# Fitting a nanobody to the helical face of an HPr protein

A glutamate projects from one helix of the target, an HPr family phosphocarrier protein from Propionibacteriaceae, and offers a negative charge on a surface otherwise rich in nonpolar side chains. The binder designed against this site was a nanobody. All structures and outcomes below were computed, so the comparisons reflect predictions and not measured affinities.

Target sequence: MMSRTVVVADPQGVHAMLVHELCQTADEYSSSVWILTQGNRSSLARAVELLALGIRSGTPVKVVADGIDEAEALAAVCALLEFAP

Starting nanobody: QVQLVESGGGLVQAGDSLRLSCAASGRTSGILRVAWFRQAPGKEREFVAAINPKLGFTYYADSVRGRFTISKDNAKNTVNLRMNSLKSEDTAIYYCAAWVPGYDDSLGEWVVNTYWGQGTQVTVSS

Modelled complex:
Amino acid sequence: MMSRTVVVADPQGVHAMLVHELCQTADEYSSSVWILTQGNRSSLARAVELLALGIRSGTPVKVVADGIDEAEALAAVCALLEFAP
Amino acid sequence: QVQLVESGGGLVQAGDSLRLSCAASGRTSGILRVAWFRQAPGKEREFVAAINPKLGFTYYADSVRGRFTISKDNAKNTVNLRMNSLKSEDTAIYYCAAWVPGYDDSLGEWVVNTYWGQGTQVTVSS
């Protein structure tokens, strides 16, 4: 199990398009991936619950990956959250 | 390692269209996103458009939304930027960038590396 804290860089926060990209990216790995922020937890397997967190730009979030490819999954998901167009 | 080469820049008149291509070579199978950035003289580099080439998600800067289209050509392994209704404000050097996950031997961990092309000039005359 590995984790990394990143700051959400997208100016619109973790909006619907990004939620879908995050969840589909995580689904390409065998590892389970979830986000911890503001006392809440949401799995990247459940897009609606992730969107409902309303994560804004500049929010620190902890990404956790657990599985055989956890290092790769963690790196990919963290990169999508840190992208600042 | 990934190499990126931009092509398709040139001199055009306002209202014209232009297509840029970003050709990727090397270890391309893990590319997470490909993006176009541009830099006008005396200005900072700014985001233009991005695509997740595997999953097809696309993103656009507000200044180009509705005029530019980013797409992937699977046959040529290129990411293209079609630029319609060009304005003088679109004059810049356009850069292709790619985010590629990889194992960093010196850190002993997986990281995401950013690779940049050398850029292609787009000049829009009135």
């Amino acid at each position: 199990m590995m984790s990394r804290t990143v700051v959400v860089a997208d100016p619109q926060g973790v909006h619907a398009m990004l939620v879908h990209e995050l969840c589909q990216t995580a689904d390409e790995y065998s590892s389970s991936v979830w986000i911890l922020t503001q006392g809440n937890r949401s799995s990247l397997a459940r897009a609606v619950e992730l969107l409902a967190l309303g994560i804004r730009s500049g929010t620190p979030v902890k990404v956790v990956a657990d599985g055989i490819d956890e290092a790769e999954a963690l790196a990919a998901v963290c990169a999508l959250l840190e992208f600042a167009p | 390692q990934v190499q990126l080469v931009e092509s398709g820049g040139g001199l055009v008149q306002a209202g014209d269209s232009l297509r840029l291509s970003c050709a990727a070579s090397g270890r391309t199978s893990g590319i997470l996103r490909v993006a176009w950035f541009r830099q006008a003289p005396g200005k900072e580099r700014e985001f233009v458009a991005a695509i997740n080439p595997k999953l097809g998600f696309t993103y656009y800067a507000d200044s180009v939304r509705g005029r530019f289209t980013i797409s992937k050509d699977n046959a040529k392994n290129t990411v293209n930027l079609r630029m319609n209704s060009l304005k003088s404000e679109d004059t810049a050097i356009y850069y292709c960038a790619a985010w590629v996950p990889g194992y960093d031997d010196s850190l002993g961990e997986w990281v995401v590396n950013t690779y940049w092309g050398q850029g292609t000039q787009v000049t829009v005359s009135s």

Residues are numbered sequentially along each chain, not by an antibody convention. At the outset, the target's Glu21 formed a salt bridge with the binder's Arg33 and hydrogen bonds with its Asn52 and Tyr59. CDR2 lay along that helix, while CDR3 reached an alanine-rich second helix and the target's Phe83 just beyond it. Each variant carried mutations in the binder and was compared with the parent sequence, the best design up to that point.

## 1. Thr58Trp + Tyr59Trp

In CDR2, Thr58 only grazed the target's Met17, while Tyr59 packed against Met17 and hydrogen-bonded to Glu21. The variant ranked far lower, and no reliable pose emerged. Tryptophan lacks tyrosine's hydroxyl, and two bulky rings may have crowded the loop.

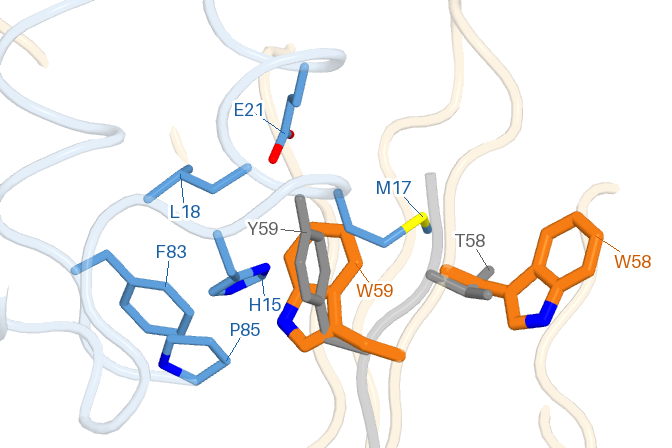
Thr58Trp + Tyr59Trp near target Met17 and Glu21, with old side chains gray, new ones orange and target residues blue. Each close-up shows one of several predicted models, with close polar atoms joined by dashes; the description keeps to bonds found in a majority of the models.

## 2. Leu32Ile + Leu55Gln + Trp110Tyr

Leu32 of CDR1 touched the target's Ala76, Leu55 of CDR2 its Gln24 and Thr25, and Trp110 of CDR3 its Ala71 and Glu72. Binding was predicted to be much weaker, with no dependable placement of the nanobody. Nonpolar packing may have suffered in any of the three loops.

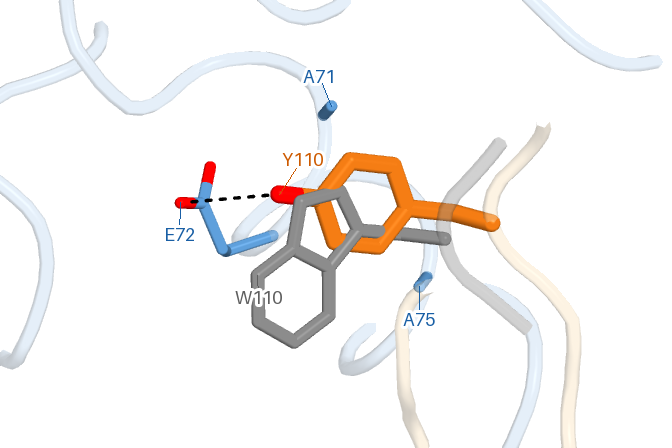
Trp110Tyr beside target Ala71, Glu72 and Ala75.

## 3. Arg33Lys + Phe57Ile

Besides pairing with Glu21, Arg33 in CDR1 leaned on the target's Leu80 and Phe83. Phe57 in CDR2 covered the target's Met17, His20, Glu21 and Gln24. This variant came out ahead in the prediction and became the parent sequence.

Lys33 kept the salt bridge and Phe83 but left Leu80, Ile57 gave up Gln24, and the binder's Ala50 now reached Phe83. Slimmer side chains may have let the surfaces settle together, although neither mutation was tested alone.

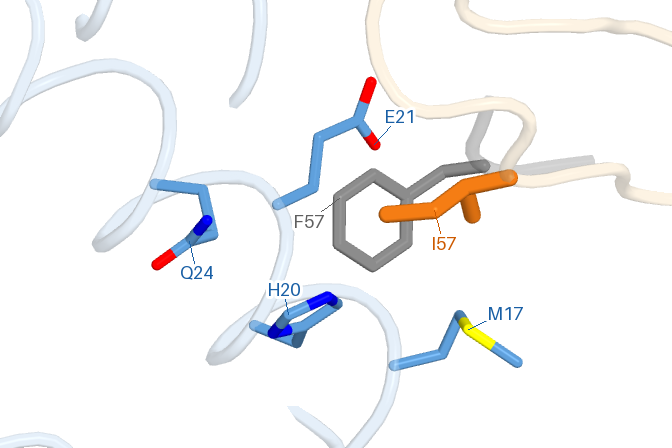
Phe57Ile against target Met17, His20, Glu21 and Gln24.

## 4. Ala35Lys + Ala50Met

These alanines, in CDR1 and CDR2, both rested against the target's Phe83. Enlarging them was predicted to destabilize the complex severely, and the pose became uncertain. Long side chains probably took space needed by the ring, and lysine added a charge to a nonpolar contact.

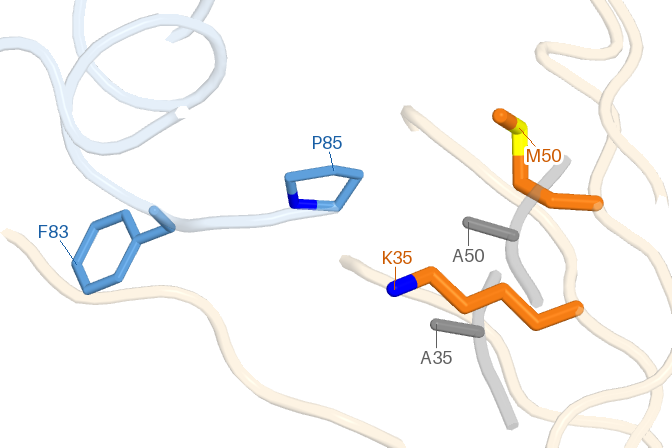
Ala35Lys + Ala50Met near target Phe83 and Pro85.

## 5. Leu32Met + Lys33Trp + Asn52Glu

Leu32 contacted the target's Ala76, while Lys33 and Asn52 supplied a salt bridge and a hydrogen bond to its Glu21. The variant fell far behind in the prediction, without a credible pose. Removing a positive charge and placing a negative one beside Glu21 plausibly turned attraction into repulsion.

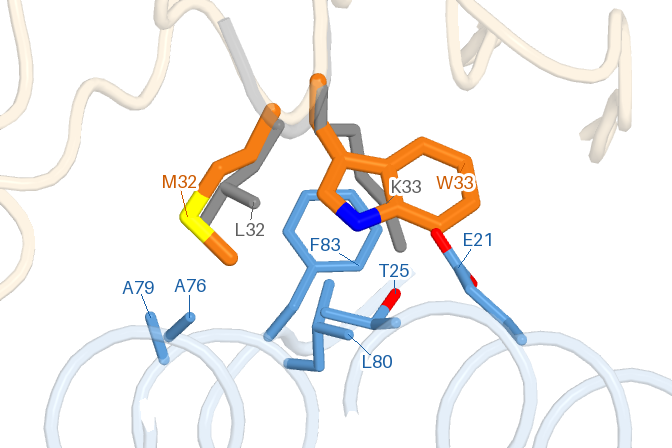
Leu32Met + Lys33Trp laid onto the earlier design's pose, near target Glu21, Ala76 and Phe83.

## 6. Ala50Arg + Tyr59Phe + Trp99Ile

Ala50 and the CDR3 residue Trp99 packed on the target's Phe83. Tyr59 lay against the target's His15 and Met17 and hydrogen-bonded to Glu21. The mutations were predicted to diminish binding greatly, and no trustworthy complex was modelled. Crowding by arginine, the missing hydroxyl and the lost indole were all possible causes.

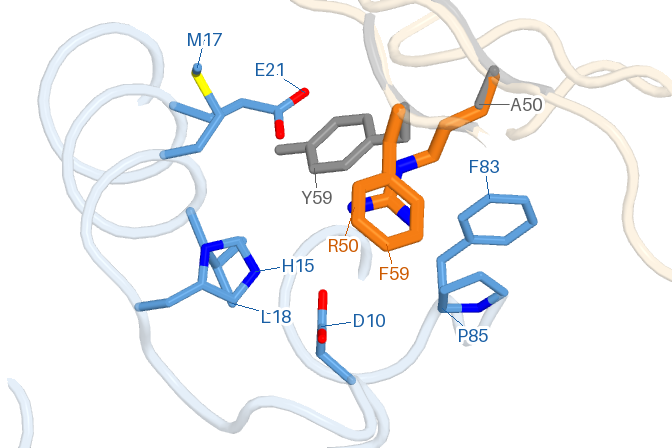
Ala50Arg + Tyr59Phe near target Met17, Glu21 and Phe83.

## 7. Leu32Trp + Leu55Ser

In the parent sequence, Leu32 met the target's Ala76 and Leu55 its Glu21 and Gln24. The pair ranked much lower and left the binder's position unresolved. Tryptophan may have been too large for its site, or serine too small and polar to cover the helix.

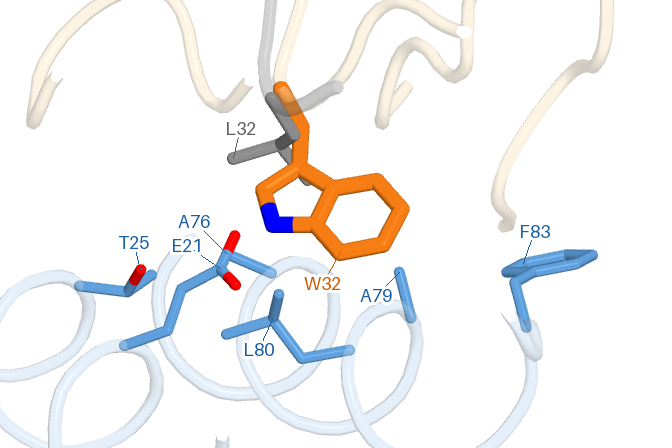
Leu32Trp near target Thr25, Ala76 and Leu80.

## 8. Trp110Phe

Trp110 lay over the target's Ala71 and Glu72. With this single mutation, the nanobody was predicted to bind far more weakly. Phe110 instead contacted the target's Met2, Arg4, Leu74 and Ala75 in an altered pose. In this parent sequence, the smaller ring apparently did not hold CDR3 in place.

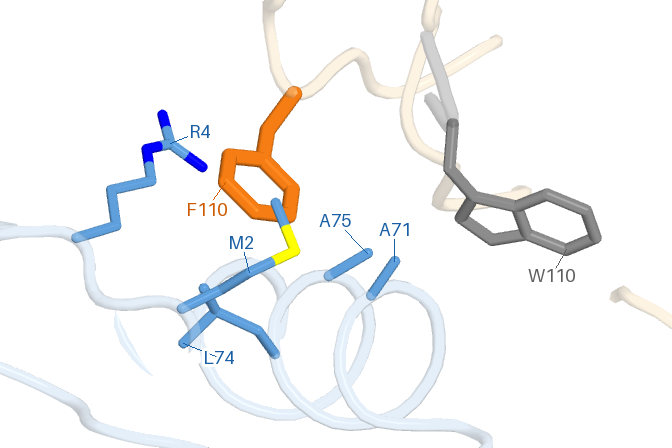
Trp110Phe near target Met2, Arg4, Leu74 and Ala75, with the old binder laid onto the new pose.

## 9. Val112Phe

Val112 of CDR3 sat against the target's Ala75 and Ala79. The variant came out far behind in the prediction. Phe112 kept Ala79 but exchanged Ala75 for Ala76. Alanines allow a close approach to a helix, and the large ring probably hindered it.

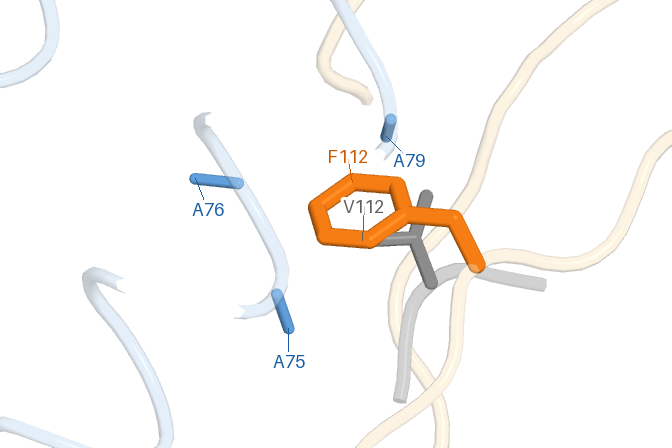
Val112Phe against target Ala75, Ala76 and Ala79.

## 10. Lys33Asn + Tyr59Leu

Lys33 and Tyr59 engaged the target's Glu21 through a salt bridge and a hydrogen bond, respectively. Predicted binding weakened sharply, and no convincing pose remained. Asparagine is uncharged and leucine has no side-chain donor, so the carboxylate probably lost both partners.

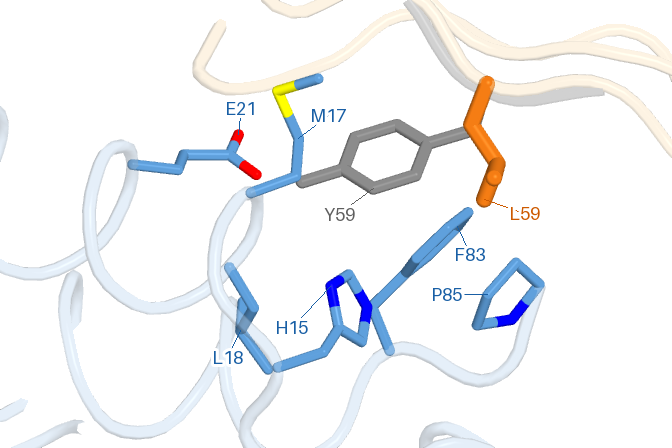
Tyr59Leu laid onto the earlier design's pose, near target His15, Met17 and Glu21.

## 11. Thr58Ile

Thr58 had no persistent contact with the target in the parent sequence. The variant ranked about level and was not carried forward. Ile58 also stayed clear of the target, which may explain why swapping one branched side chain for another mattered little.

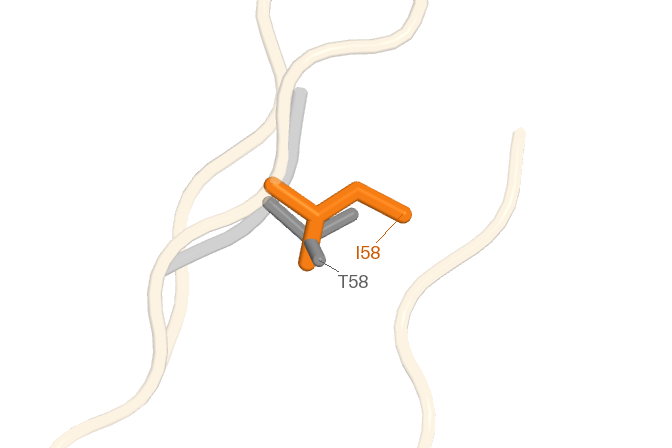
Thr58Ile, with no target residue close enough to be drawn.

## 12. Leu55Asn + Tyr59Pro

Leu55 touched the target's Glu21 and Gln24, and Tyr59 its His15, Met17 and Glu21. These mutations were predicted to destabilize the complex strongly, leaving no well-defined pose. Both removed packing surface, and proline, which lacks a backbone NH, may also have distorted CDR2.

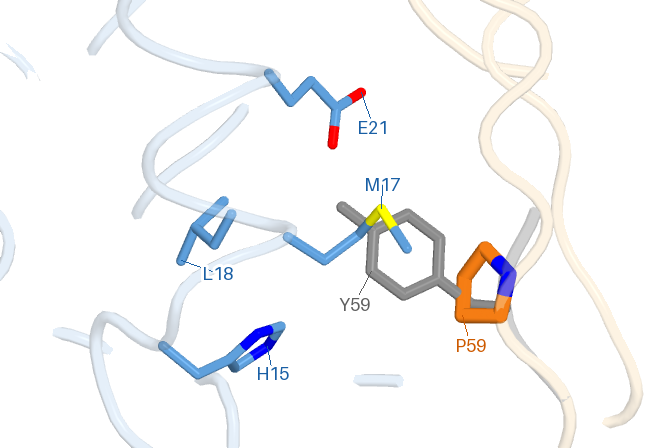
Tyr59Pro laid onto the earlier design's pose, near target His15, Met17 and Glu21.

## 13. Leu32Phe + Ala35Tyr + Val111Trp

Leu32 packed on the target's Ala76 and Ala35 on its Phe83, while Val111 of CDR3 merely brushed its Ala75. The variant ranked far below the parent sequence and could not be placed with confidence. Three added aromatic side chains probably overfilled the interface.

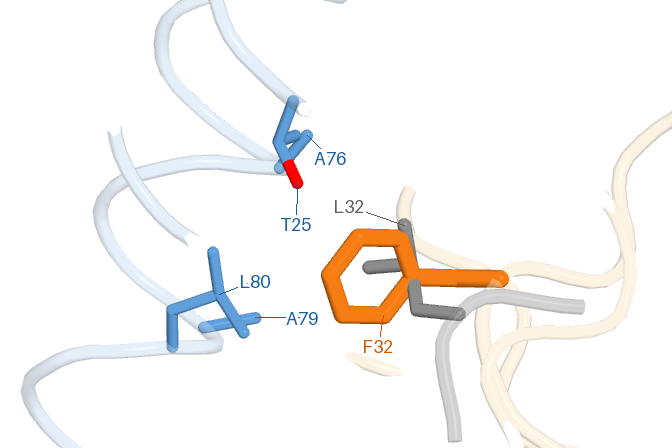
Leu32Phe near target Thr25, Ala76, Ala79 and Leu80.

## 14. Lys54Arg + Leu55Thr + Trp99Leu

Lys54 of CDR2 formed a salt bridge with the target's Glu28. Leu55 touched the target's Glu21 and Gln24, and Trp99 its Phe83. Much weaker binding was predicted. Arg54 preserved the salt bridge and Leu99 still met Phe83, but Thr55 retained only Gln24. The smaller side chains at 55 and 99 may have packed less fully.

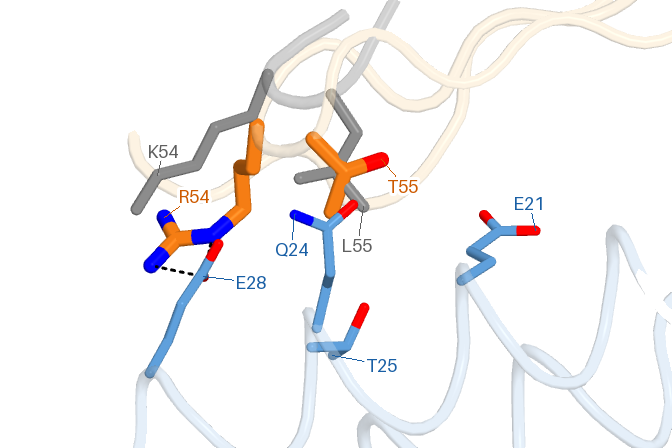
Lys54Arg + Leu55Thr beside target Glu21, Gln24, Thr25 and Glu28.

## 15. Thr114Gln

Thr114 in CDR3 made no lasting contact with the target. The mutation was predicted to boost binding and entered the parent sequence. Gln114 made no lasting contact either, so its contacts did not explain the gain.

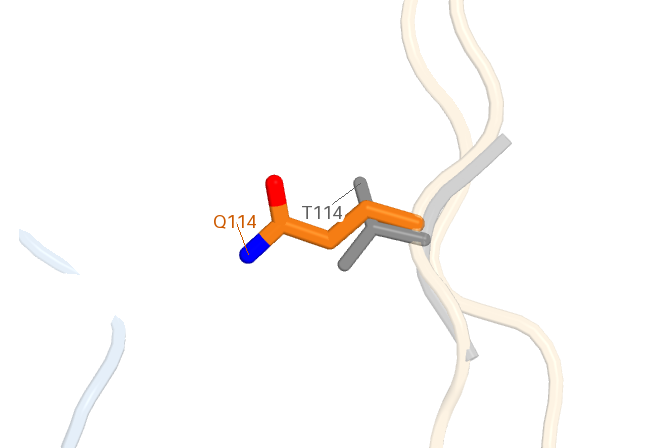
Thr114Gln, with no target residue near enough to appear.

## 16. Lys33Arg + Trp110Phe

Lys33 paired with the target's Glu21 and touched its Phe83, while Trp110 covered its Ala71 and Glu72. This combination came out far behind in the prediction. Yet Arg33 kept both contacts and added Leu80, Phe110 stayed on Ala71 and Glu72, and the binder's Asn52 gained packing on Glu21. Nothing in these contacts accounted for the drop.

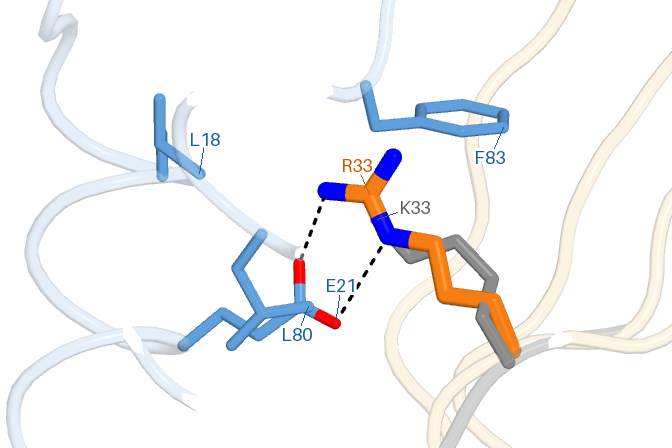
Lys33Arg near target Glu21, Leu80 and Phe83.

## 17. Ile57Leu + Tyr59His

Ile57 packed on the target's Met17, His20 and Glu21. Tyr59 touched the target's His15 and now hydrogen-bonded to its Met17 backbone as well as Glu21. The variant ranked lower. Leu57 lost Met17, and His59 contacted only the target's Pro85, although the binder's Leu55 picked up Glu21. Histidine was probably too short to reproduce tyrosine's hydrogen bonds.

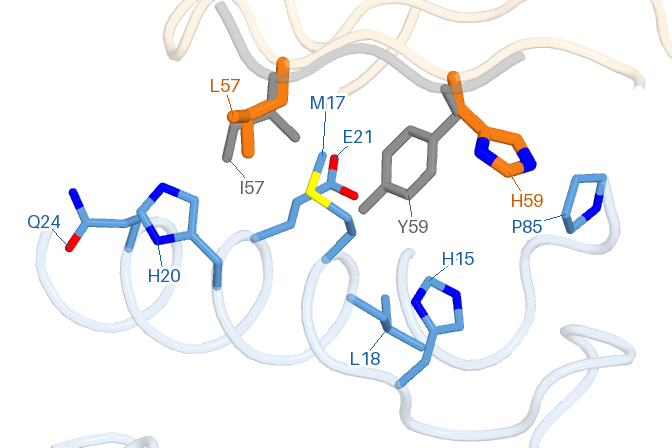
Ile57Leu + Tyr59His near target Met17, His20, Glu21 and Pro85.

## 18. Leu32Ile + Tyr59Phe

Leu32 by now touched the target's Ala76 and Leu80, and Tyr59 still hydrogen-bonded to its Met17 backbone and Glu21. The mutations were predicted to diminish binding steeply.

Ile32 kept its contacts, whereas Phe59 stayed on Met17 and Glu21 but lost His15 and the hydrogen bonds. Elsewhere, the binder's Leu55 and Pro101 gained contacts, while its Ile57, Trp110 and Val112 shed some. The missing hydroxyl was the likelier cause, though it was not isolated.

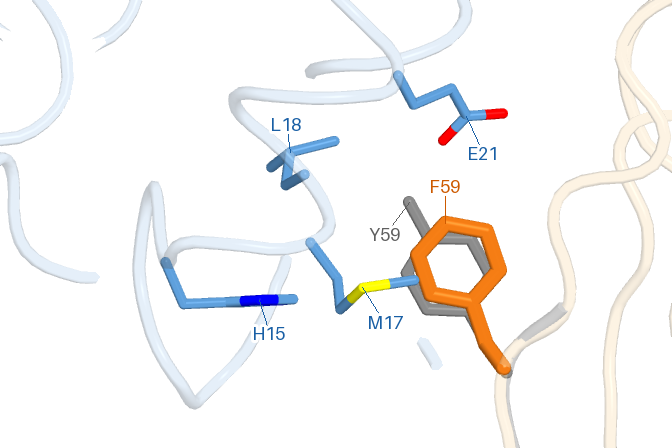
Tyr59Phe beside target His15, Met17, Leu18 and Glu21.

## 19. Ile57Phe + Pro101Leu + Trp110Phe

Ile57 lay on the target's Met17, His20 and Glu21, and Trp110 on its Ala71 and Glu72. Pro101 in CDR3 had no steady partner. The variant was predicted to bind more tightly and became the parent sequence.

Phe57 regained Gln24, Leu101 packed on Glu72, and Phe110 kept the tryptophan's contacts. The binder's Leu55 added the target's Thr25 and Glu28, and Asn52 packed on Glu21, while Leu32 left Leu80. Since Trp110Phe had fared poorly in variants 8 and 16, Leu101 may have supported the smaller ring, but no single mutation could be credited.

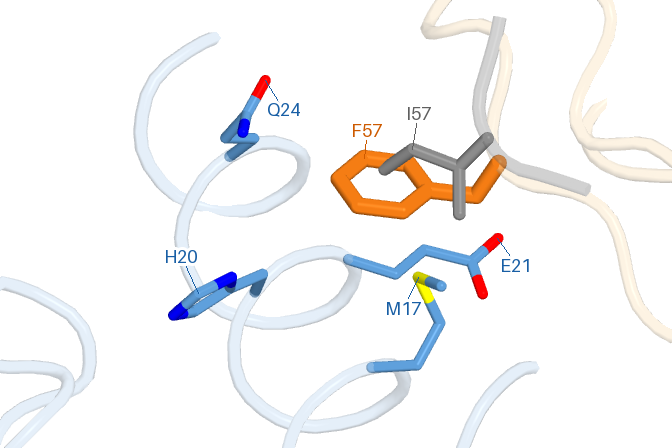
Ile57Phe against target Met17, His20, Glu21 and Gln24.

## The resulting design

Variant 19 was the best overall, ranking far higher than the starting nanobody with a confidently predicted interface. It carried Arg33Lys + Pro101Leu + Trp110Phe + Thr114Gln, and position 57 had returned to phenylalanine.

Final nanobody: QVQLVESGGGLVQAGDSLRLSCAASGRTSGILKVAWFRQAPGKEREFVAAINPKLGFTYYADSVRGRFTISKDNAKNTVNLRMNSLKSEDTAIYYCAAWVLGYDDSLGEFVVNQYWGQGTQVTVSS

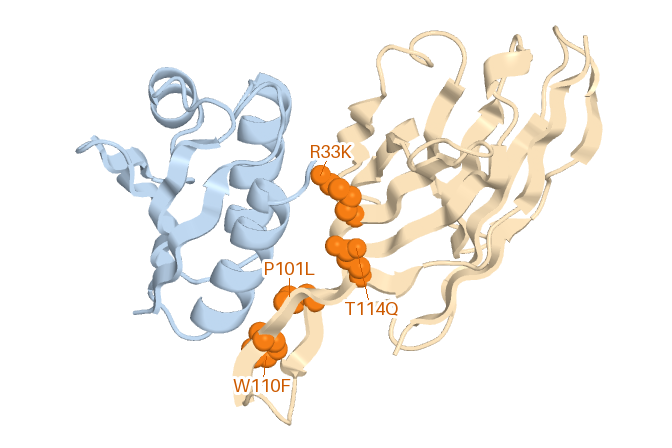
The final complex, with the target pale blue, the binder pale orange and side chains that differ from the start as orange spheres.

## What the predictions favor

The predictions favored surrounding the target's Glu21 with a positive charge at binder position 33 and hydrogen-bond donors at Asn52 and Tyr59. Every variant that replaced Tyr59 ranked lower, though each also carried other mutations. Along the same helix, the best design paired Lys54 with the target's Glu28 and supplied nonpolar cover through Leu55 and Phe57; isoleucine also served at 57.

The target's Phe83 was best accommodated by the binder's small Ala35 and Ala50, together with its aromatic Phe47 and Trp99 and the Lys33 chain. The alanine-rich helix suited moderate aliphatic side chains, Leu32 and Val112. At the target's Ala71 and Glu72, the binder's position 110 took tryptophan, or phenylalanine when accompanied by Phe57 and Leu101. Gln114 helped in the prediction for unexplained reasons.

The models argued against bulk at binder positions 32, 35, 50 and 112, smaller or polar residues at 55, and lost donors or added negative charge near the target's Glu21. Among these warnings, only the one for position 112 rested on a single mutation; the others were inferred from combinations.